The target was orotate phosphoribosyltransferase from Flavobacteriia, possibly a single domain of it.

Target sequence: MNLESRTVQTQKTPQQLFEFLTQVENYKQLMPDDTKFETHDDDKFLFGLKGMPEIKLGLQESVPFTNVTLGSTSDKLAFTLSCDIEQVANGSQAQLIFNGDFNAMMTMMIKSPIKKFLEQLASGLEKL

Starting nanobody, numbered sequentially along the chain: EVQLVESGGGLVQAGGSLRLSCAASGFTFTSYIMGWYRQAPGKQRVVVASIFGTGNTYYPDSVKGRFTISRDNAKNTVYLQMNSLKPEDTAVYYCAKLNPFEPGDYEHWGQGTQVTVSS

The predicted pose of the binder on its target:
Amino acid sequence: MNLESRTVQTQKTPQQLFEFLTQVENYKQLMPDDTKFETHDDDKFLFGLKGMPEIKLGLQESVPFTNVTLGSTSDKLAFTLSCDIEQVANGSQAQLIFNGDFNAMMTMMIKSPIKKFLEQLASGLEKL
Amino acid sequence: EVQLVESGGGLVQAGGSLRLSCAASGFTFTSYIMGWYRQAPGKQRVVVASIFGTGNTYYPDSVKGRFTISRDNAKNTVYLQMNSLKPEDTAVYYCAKLNPFEPGDYEHWGQGTQVTVSS
Repeated sequence: MNLESRTVQTQKTPQQLFEFLTQVENYKQLMPDDTKFETHDDDKFLFGLKGMPEIKLGLQESVPFTNVTLGSTSDKLAFTLSCDIEQVANGSQAQLIFNGDFNAMMTMMIKSPIKKFLEQLASGLEKL
Repeated sequence: EVQLVESGGGLVQAGGSLRLSCAASGFTFTSYIMGWYRQAPGKQRVVVASIFGTGNTYYPDSVKGRFTISRDNAKNTVYLQMNSLKPEDTAVYYCAKLNPFEPGDYEHWGQGTQVTVSS
């Protein structure tokens, strides 16, 4: 399963956006106000959107100023959330990408909610 | 201990309706996707409806427009309204709790309730 947000622009430079997204506490700002959010080990966080399953993410290998990648904290689950960053005239252009291995049934069930979540995050990036 | 108890199954003629209920306990109900699955003899268990704590729903094409899942978060209860029933809907129906981002979480099932649709 591979899902992408719309592409958005922010006034942050690629370096500023990269540094923002590699500090896991900053993801709280991109979430709705009533979201459960906890950080762990400086590089991991969990969040729970109201009425949604809890998700745990950890910072993974990233490419400075062009890509930030978060992934599952479990070896048994293969999913990632990443942000591609590109310089534009007045800041950065960004796109969020969700990639994960789920069976066909689970993919059908979660595809729409994950796409909605990506668009929420993208809207948050746009407001930076 | 997680408990999921299905009820409301039975024998019904084609074109008829049934409403299934699932009483849930032993977990934070609103933190999980709730689902109805069915298993016909000799076939794999498949999803027929799912519902998030937000109330958002999913249906496969085979039941879309005929089946409606709902949940009462105050009563920890999930319902499946089945309308315009067909003989192909004959199966054991199971209630499940799901979190696709946790290992093994779609392994909690109720005992099931039999639905038989006669022509």

Every structure and outcome described here was predicted by computation, and none was measured.

The first mutant put arginine in place of Phe101 and leucine in place of Tyr106, both in the nanobody's CDR3. Phe101 had nestled among the target's Pro53, Ile55, Phe79, Phe98, Phe102, Ile110 and Ile114, while Tyr106 grazed target Asn103. The pair was predicted to be severely damaging, and the starting design remained the baseline. No reliable complex emerged, probably because so greasy a pocket could not accommodate arginine's charge.

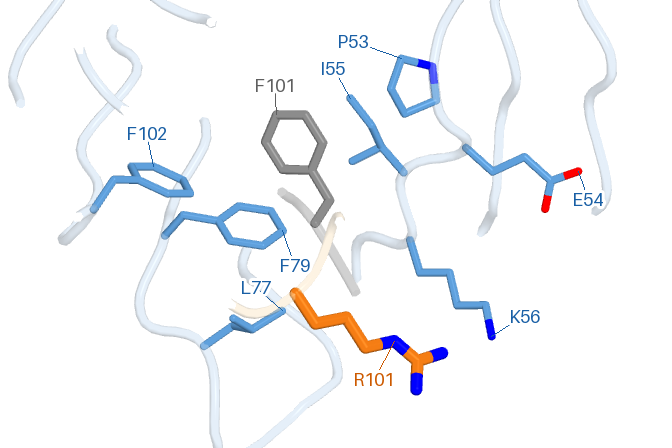
Arginine in place of Phe101, overlaid on the baseline pose near target Pro53, Ile55, Phe79 and Phe102, with the old side chain gray, the new one orange and target residues blue. Dashes in these pictures mark polar contacts in a single prediction; the discussion ignores those that don't recur across predictions.

Next came tyrosine in place of Ser31, glutamate in place of Asn99 and tyrosine in place of the pocket-filling Phe101. Ser31, in CDR1, had brushed target Met52 and Pro53; Asn99 had rested on target Pro53 and hydrogen-bonded to the Glu54 backbone. This mutant badly underperformed in silico and found no convincing placement. Burying tyrosine's hydroxyl may have been costly, although the other mutations could share the blame.

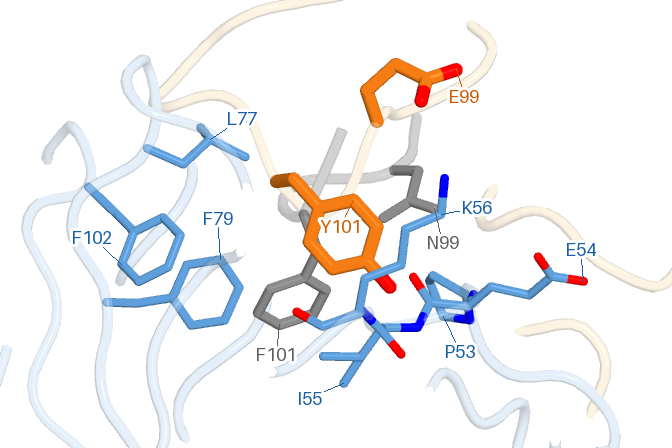
Tyrosine in place of Phe101 and glutamate in place of Asn99, overlaid on the baseline pose near target Pro53, Glu54 and Phe79.

Leucine in place of Thr54 was paired with asparagine in place of Asp105. Thr54, in CDR2, had lain against target Gly51, their backbones hydrogen-bonded, whereas Asp105 in CDR3 had no lasting contact. Predicted to be advantageous, this mutant became the baseline. Leu54 reached target Lys50 as well as Gly51, and Asn105 stayed free. The extra packing may have helped, but so may the loss of a charge.

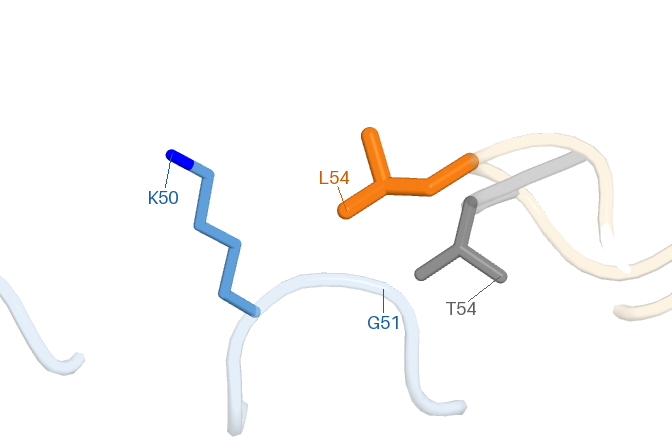
Leucine in place of Thr54 beside target Lys50 and Gly51, with the old binder overlaid on the new pose.

The following mutant carried threonine in place of Ser31, leucine in place of Phe52 and threonine in place of Leu54. On the target, Ser31 had skimmed Pro53 and Glu54, Phe52 had covered Met52, Pro53 and Met109, and Leu54 had met Lys50 and Gly51. It outperformed the baseline by a wide margin in silico, and all three mutations were carried forward. Leu52 sat against target Met52 and Met109, Thr54 kept target Gly51, Thr31 stayed peripheral, and Phe101 regained contact with target Pro53. Perhaps removing the ring at 52 let CDR3 settle better, though no mutation was tested alone.

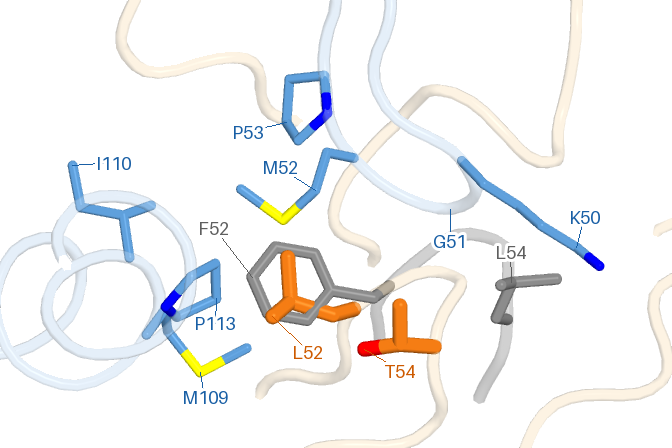
Leucine in place of Phe52 and threonine in place of Leu54, near target Gly51, Met52, Pro53 and Met109.

Glutamate then went in place of both Ser50 and Thr57 in CDR2. Ser50 had abutted Met105 and Met109 on a target helix, and Thr57 just reached Met109. The prediction was one of severe damage. Glu50 still met both methionines, while Glu57 had no stable partner. A carboxylate against those nonpolar side chains probably lost hydration without compensation.

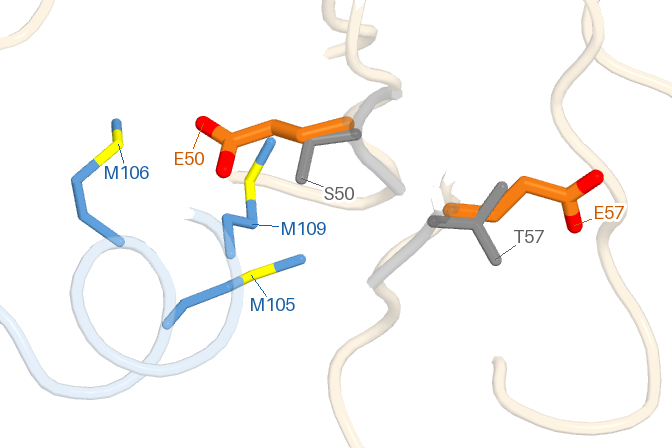
Glutamate in place of Ser50 and Thr57, near target Met105, Met106 and Met109.

Another mutant combined phenylalanine in place of Ile33, serine in place of Asn56 and tyrosine in place of Phe101. Ile33 in CDR1 had bridged target Pro53 and Met109, Asn56 had grazed Met109, and Phe101 had occupied its pocket. In silico it underperformed heavily. Phe33 touched more of the target, but Tyr101 lost target Phe102 and Ile110, and the binder's Pro100 also left Phe102. The added bulk and hydroxyl may have unseated CDR3.

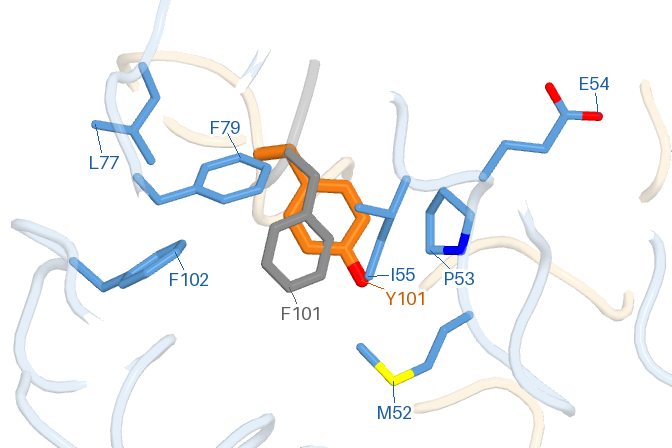
Tyrosine in place of Phe101, among target Met52, Pro53, Ile55, Phe79 and Phe102.

CDR2 next received glutamate in place of Leu52, tryptophan in place of Asn56 and valine in place of Tyr58. Leu52 had contacted target Met52 and Met109, Asn56 had skimmed Met109, and Tyr58 had spanned target Met105, Met108 and Met109. The combination was predicted to be highly damaging. Trp56 leaned on target Met109, but Glu52 only brushed Gly51 and Val58 kept just Met108. The tryptophan apparently could not repay the lost methionine packing.

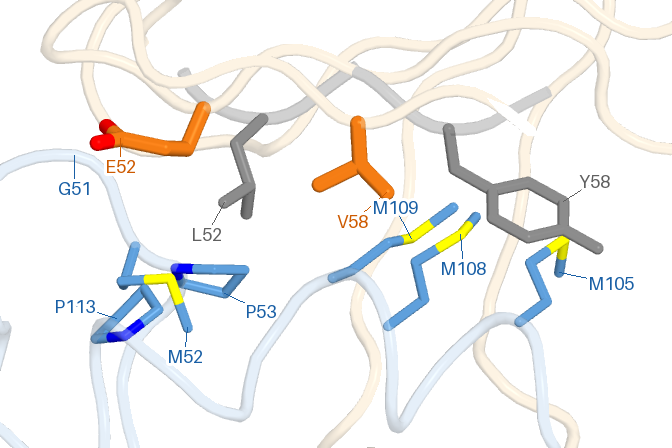
Valine in place of Tyr58 and glutamate in place of Leu52, near target Met52, Met105, Met108 and Met109.

Lysine in place of Gly53 came with leucine in place of Pro100 and glycine in place of Phe101. Gly53 had made a backbone hydrogen bond to target Gly51, and Pro100 had fitted against target Pro53, Phe102, Met106 and Ile110, beside the buried Phe101. This mutant greatly underperformed in silico, giving no trustworthy pose. Emptying the pocket was a plausible cause, as was reshuffling the glycines and proline that shape the loops.

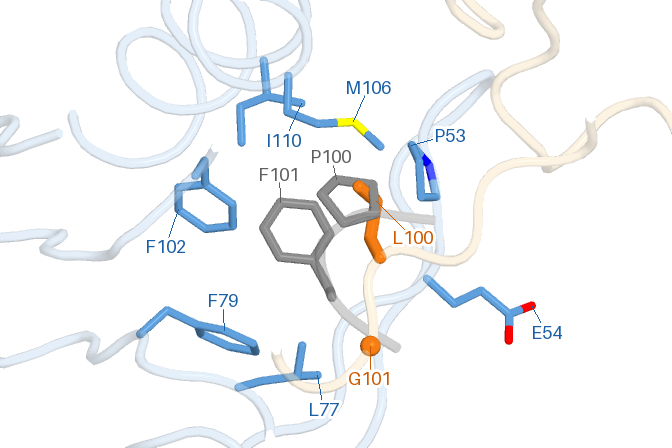
Glycine in place of Phe101 and leucine in place of Pro100, overlaid on the baseline pose near target Pro53, Phe79, Phe102 and Ile110.

Valine was then tried in place of both Ser50, which had faced target Met105 and Met109, and the pocket residue Phe101. Predicted damage was severe, and the binding mode was uncertain. Valine is hydrophobic but was probably too short for the pocket; its effect at 50 could not be separated.

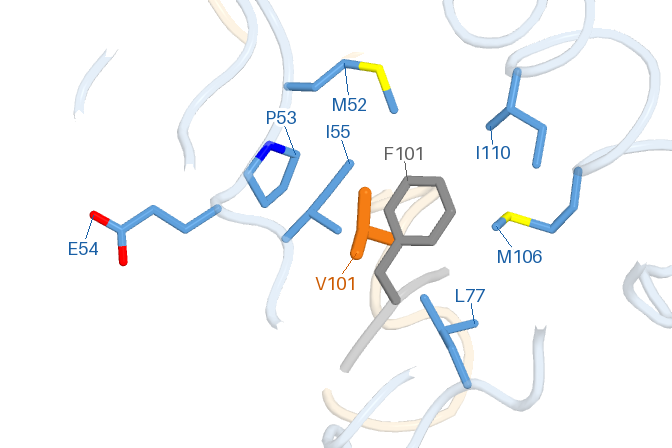
Valine in place of Phe101, near target Pro53, Ile55 and Ile110.

Alanine in place of Leu52 accompanied serine in place of Asn99. The leucine had lain on target Met52 and Met109, the asparagine on Pro53. The pair underperformed drastically in silico. Ala52 scarcely reached target Met109 and Ser99 lost steady contact, while the binder's Ile33 left Pro53, Tyr58 left Met109 and Gly53 lost its hydrogen bond. Trimming both loops together seemed to loosen their neighbours.

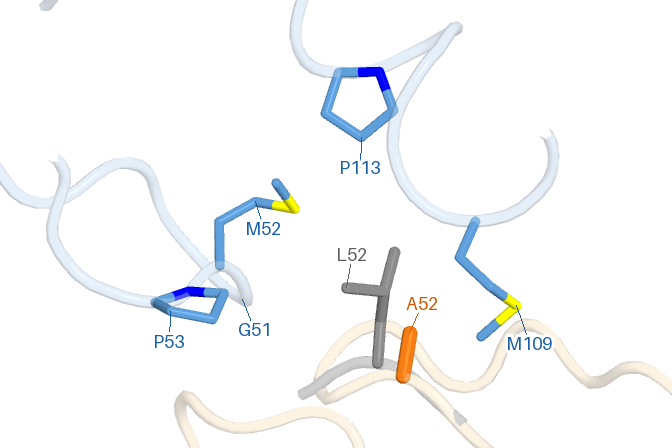
Alanine in place of Leu52, near target Met52, Pro53 and Met109.

The next mutant had methionine in place of Ser50 and leucine in place of Pro100. Ser50 had adjoined target Met105 and Met109, and Pro100 had sat by target Pro53, Phe102, Met106 and Ile110. It was predicted to be very damaging, with no dependable complex. Methionine may have crowded the helix, or CDR3 may have needed proline's rigidity.

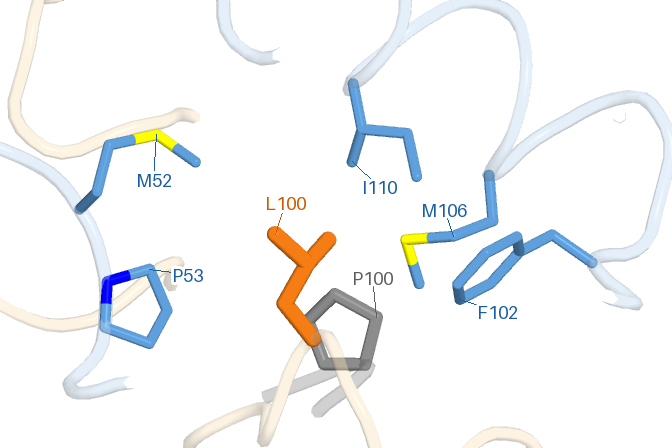
Leucine in place of Pro100, near target Pro53, Phe102, Met106 and Ile110.

Threonine in place of Ser50, aspartate in place of Asn56 and isoleucine in place of Leu98 followed. All three positions had faced the target helix: Ser50 at Met105 and Met109, Asn56 lightly at Met109, and Leu98 at Met106. The mutant underperformed sharply in silico. Thr50 kept only Met109, Asp56 lost contact and Ile98 retained Met106, while Phe101 traded target Pro53 for Met52. Branching near the backbone, or the new charge, may have disturbed a close fit.

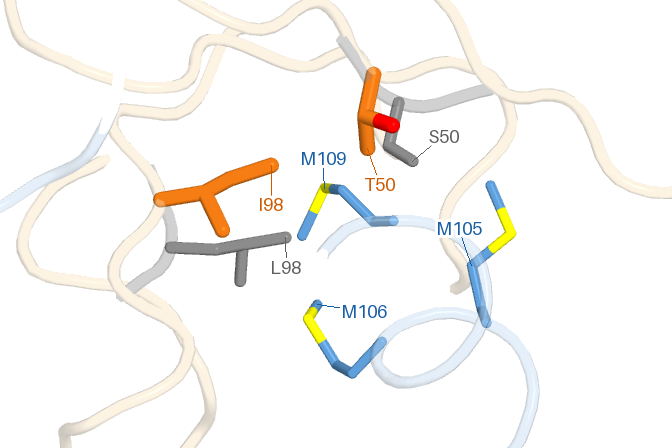
Isoleucine in place of Leu98 and threonine in place of Ser50, near target Met105, Met106 and Met109.

Serine in place of Thr31 was combined with isoleucine in place of Asn105. Thr31 had lightly touched target Met52, Pro53 and Glu54, and Asn105 had no regular partner. This was predicted to be damaging. The contacts were essentially unchanged and offered no explanation.

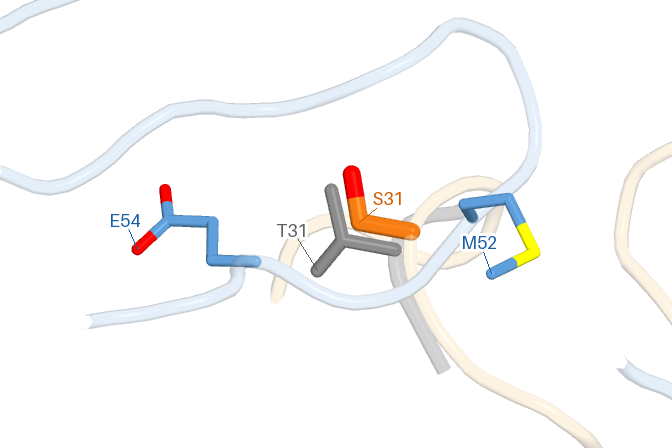
Serine in place of Thr31, near target Met52 and Glu54.

Serine then went in place of both Thr31 and Leu52, with aspartate in place of Asn105. Of these, only Leu52 had made firm contact, with target Met52 and Met109. The set was predicted to be tolerated, about level with the baseline, which was retained. Ser52 made only glancing contacts and Tyr58 left target Met109, but the binder's Tyr32, Ile33 and Thr54 found target Pro53, Met52 and Lys50, respectively. That rearrangement may have compensated for the missing leucine.

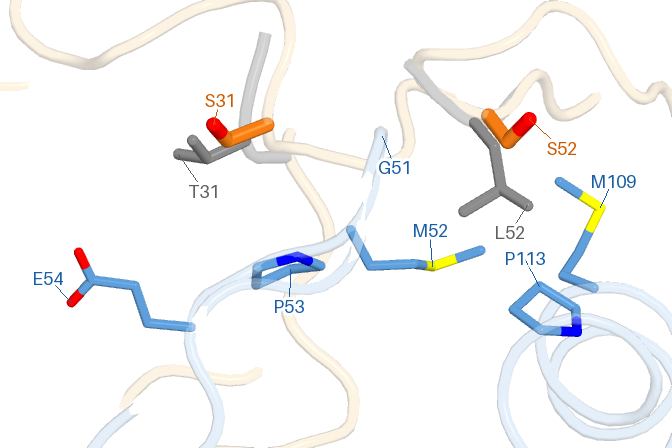
Serine in place of Leu52 and Thr31, near target Gly51, Met52, Pro53 and Met109.

Another mutant bore glutamate in place of Thr31 and alanine in place of both Tyr58 and Pro100. Thr31 had skirted the target's Pro53 loop, Tyr58 had covered the helix methionines, and Pro100 had bordered the pocket. It severely underperformed in silico and could not be placed reliably, most likely because two substantial packing surfaces shrank at once.

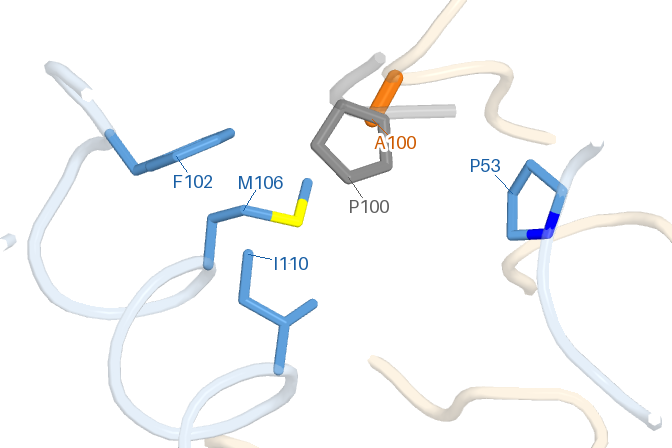
Alanine in place of Pro100, near target Pro53, Phe102, Met106 and Ile110.

Serine in place of Thr31 returned alongside aspartate in place of Glu102 and glycine in place of Tyr106. The old target contacts were all faint: Thr31 with the Pro53 loop, Glu102 with Leu77, and Tyr106 with Asn103 and Met106. The mutant underperformed in silico. Ser31 kept its light contacts, Gly106 had none that lasted, and Asp102 grazed target Ser74, which the binder's Pro103 released. Glycine may have made CDR3 floppier.

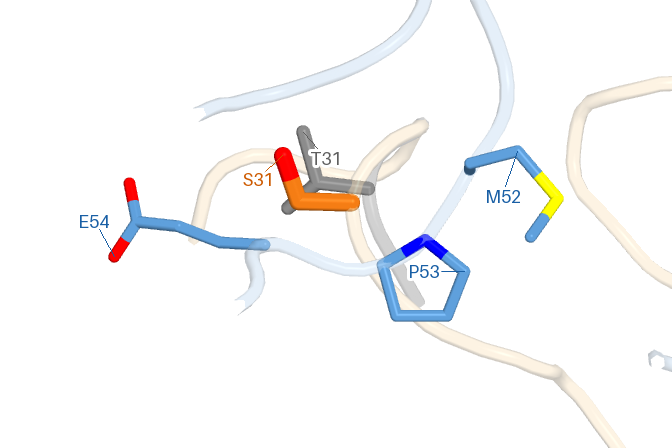
Serine in place of Thr31, near target Met52, Pro53 and Glu54.

Proline in place of Tyr58 was paired with valine in place of Pro100. The tyrosine had stretched over target Met105, Met108 and Met109, and the proline had met target Pro53, Phe102, Met106 and Ile110. The mutations were predicted to be strongly damaging, leaving no credible pose. Besides removing aromatic surface, proline at 58 could have distorted the backbone.

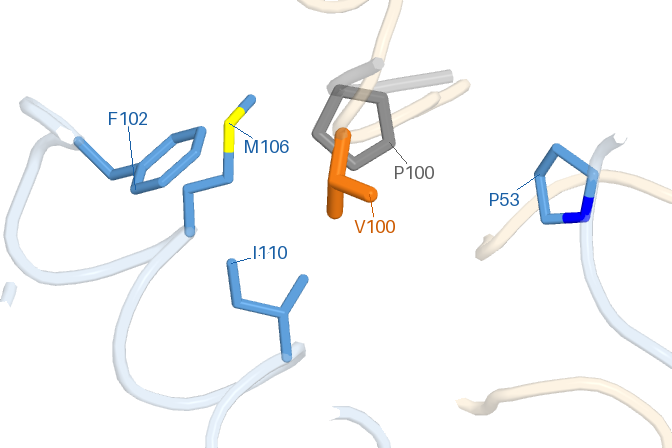
Valine in place of Pro100, near target Pro53, Phe102, Met106 and Ile110.

Tyrosine went in place of both Leu52 and Asn99, with serine in place of Pro103. On the target, Leu52 had touched Met52 and Met109, Asn99 had touched Pro53, and Pro103 had rested on Ser74 and Leu77. In silico this mutant underperformed by far, with no well-defined complex. Two large rings may have overcrowded the target's Pro53 loop.

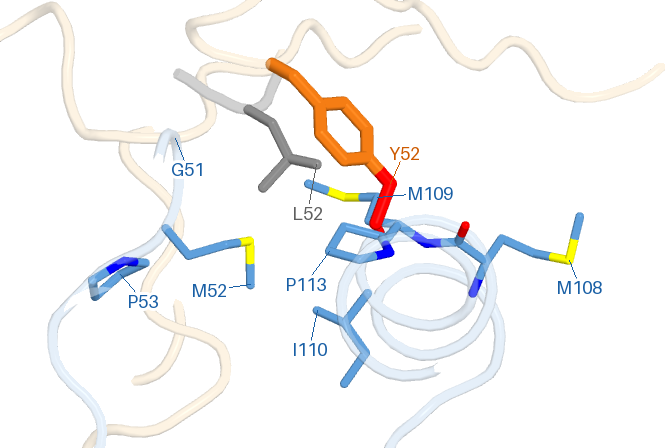
Tyrosine in place of Leu52, near target Met52, Pro53, Met109 and Pro113.

The best design overall was the fourth mutant, which carried threonine in place of Ser31, leucine in place of Phe52 and asparagine in place of Asp105. It greatly outperformed the starting nanobody in silico, with a moderately confident predicted interface.

Final sequence: EVQLVESGGGLVQAGGSLRLSCAASGFTFTTYIMGWYRQAPGKQRVVVASILGTGNTYYPDSVKGRFTISRDNAKNTVYLQMNSLKPEDTAVYYCAKLNPFEPGNYEHWGQGTQVTVSS

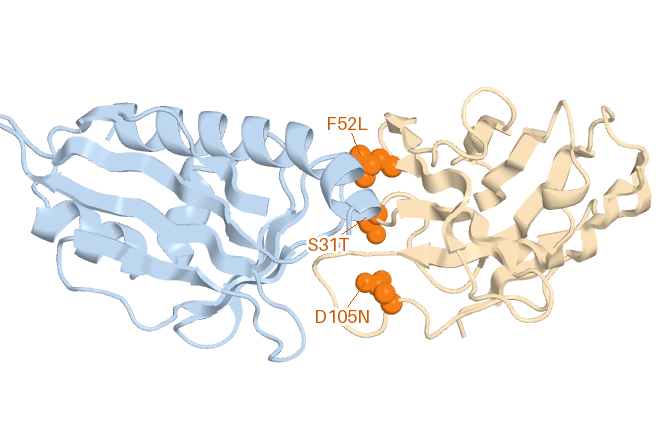
The whole final complex, with the target pale blue, the binder pale orange and side chains that differ from the start as orange spheres.

The predictions favored a binder that covered the target's hydrophobic pocket and neighbouring methionine-rich helix with closely fitting, uncharged side chains. On the binder, that meant phenylalanine at 101 in the pocket, proline at 100 beside it, and Tyr58, Leu98 and a small Ser50 along the helix. Ile33, Asn99 and the Gly53 backbone held the target's loop from Gly51 to Pro53. Binder position 52 did best with leucine, although serine was tolerated in one combination.

Because mutations always came in groups, these preferences remained inferences. Still, every mutant that replaced Phe101, Pro100, Tyr58 or Ser50 fared far worse in silico, even when the replacement was conservative. The predictions argued against charge on the target's greasy surfaces, against shrinking the main anchors, and against adding bulk merely to gain contacts.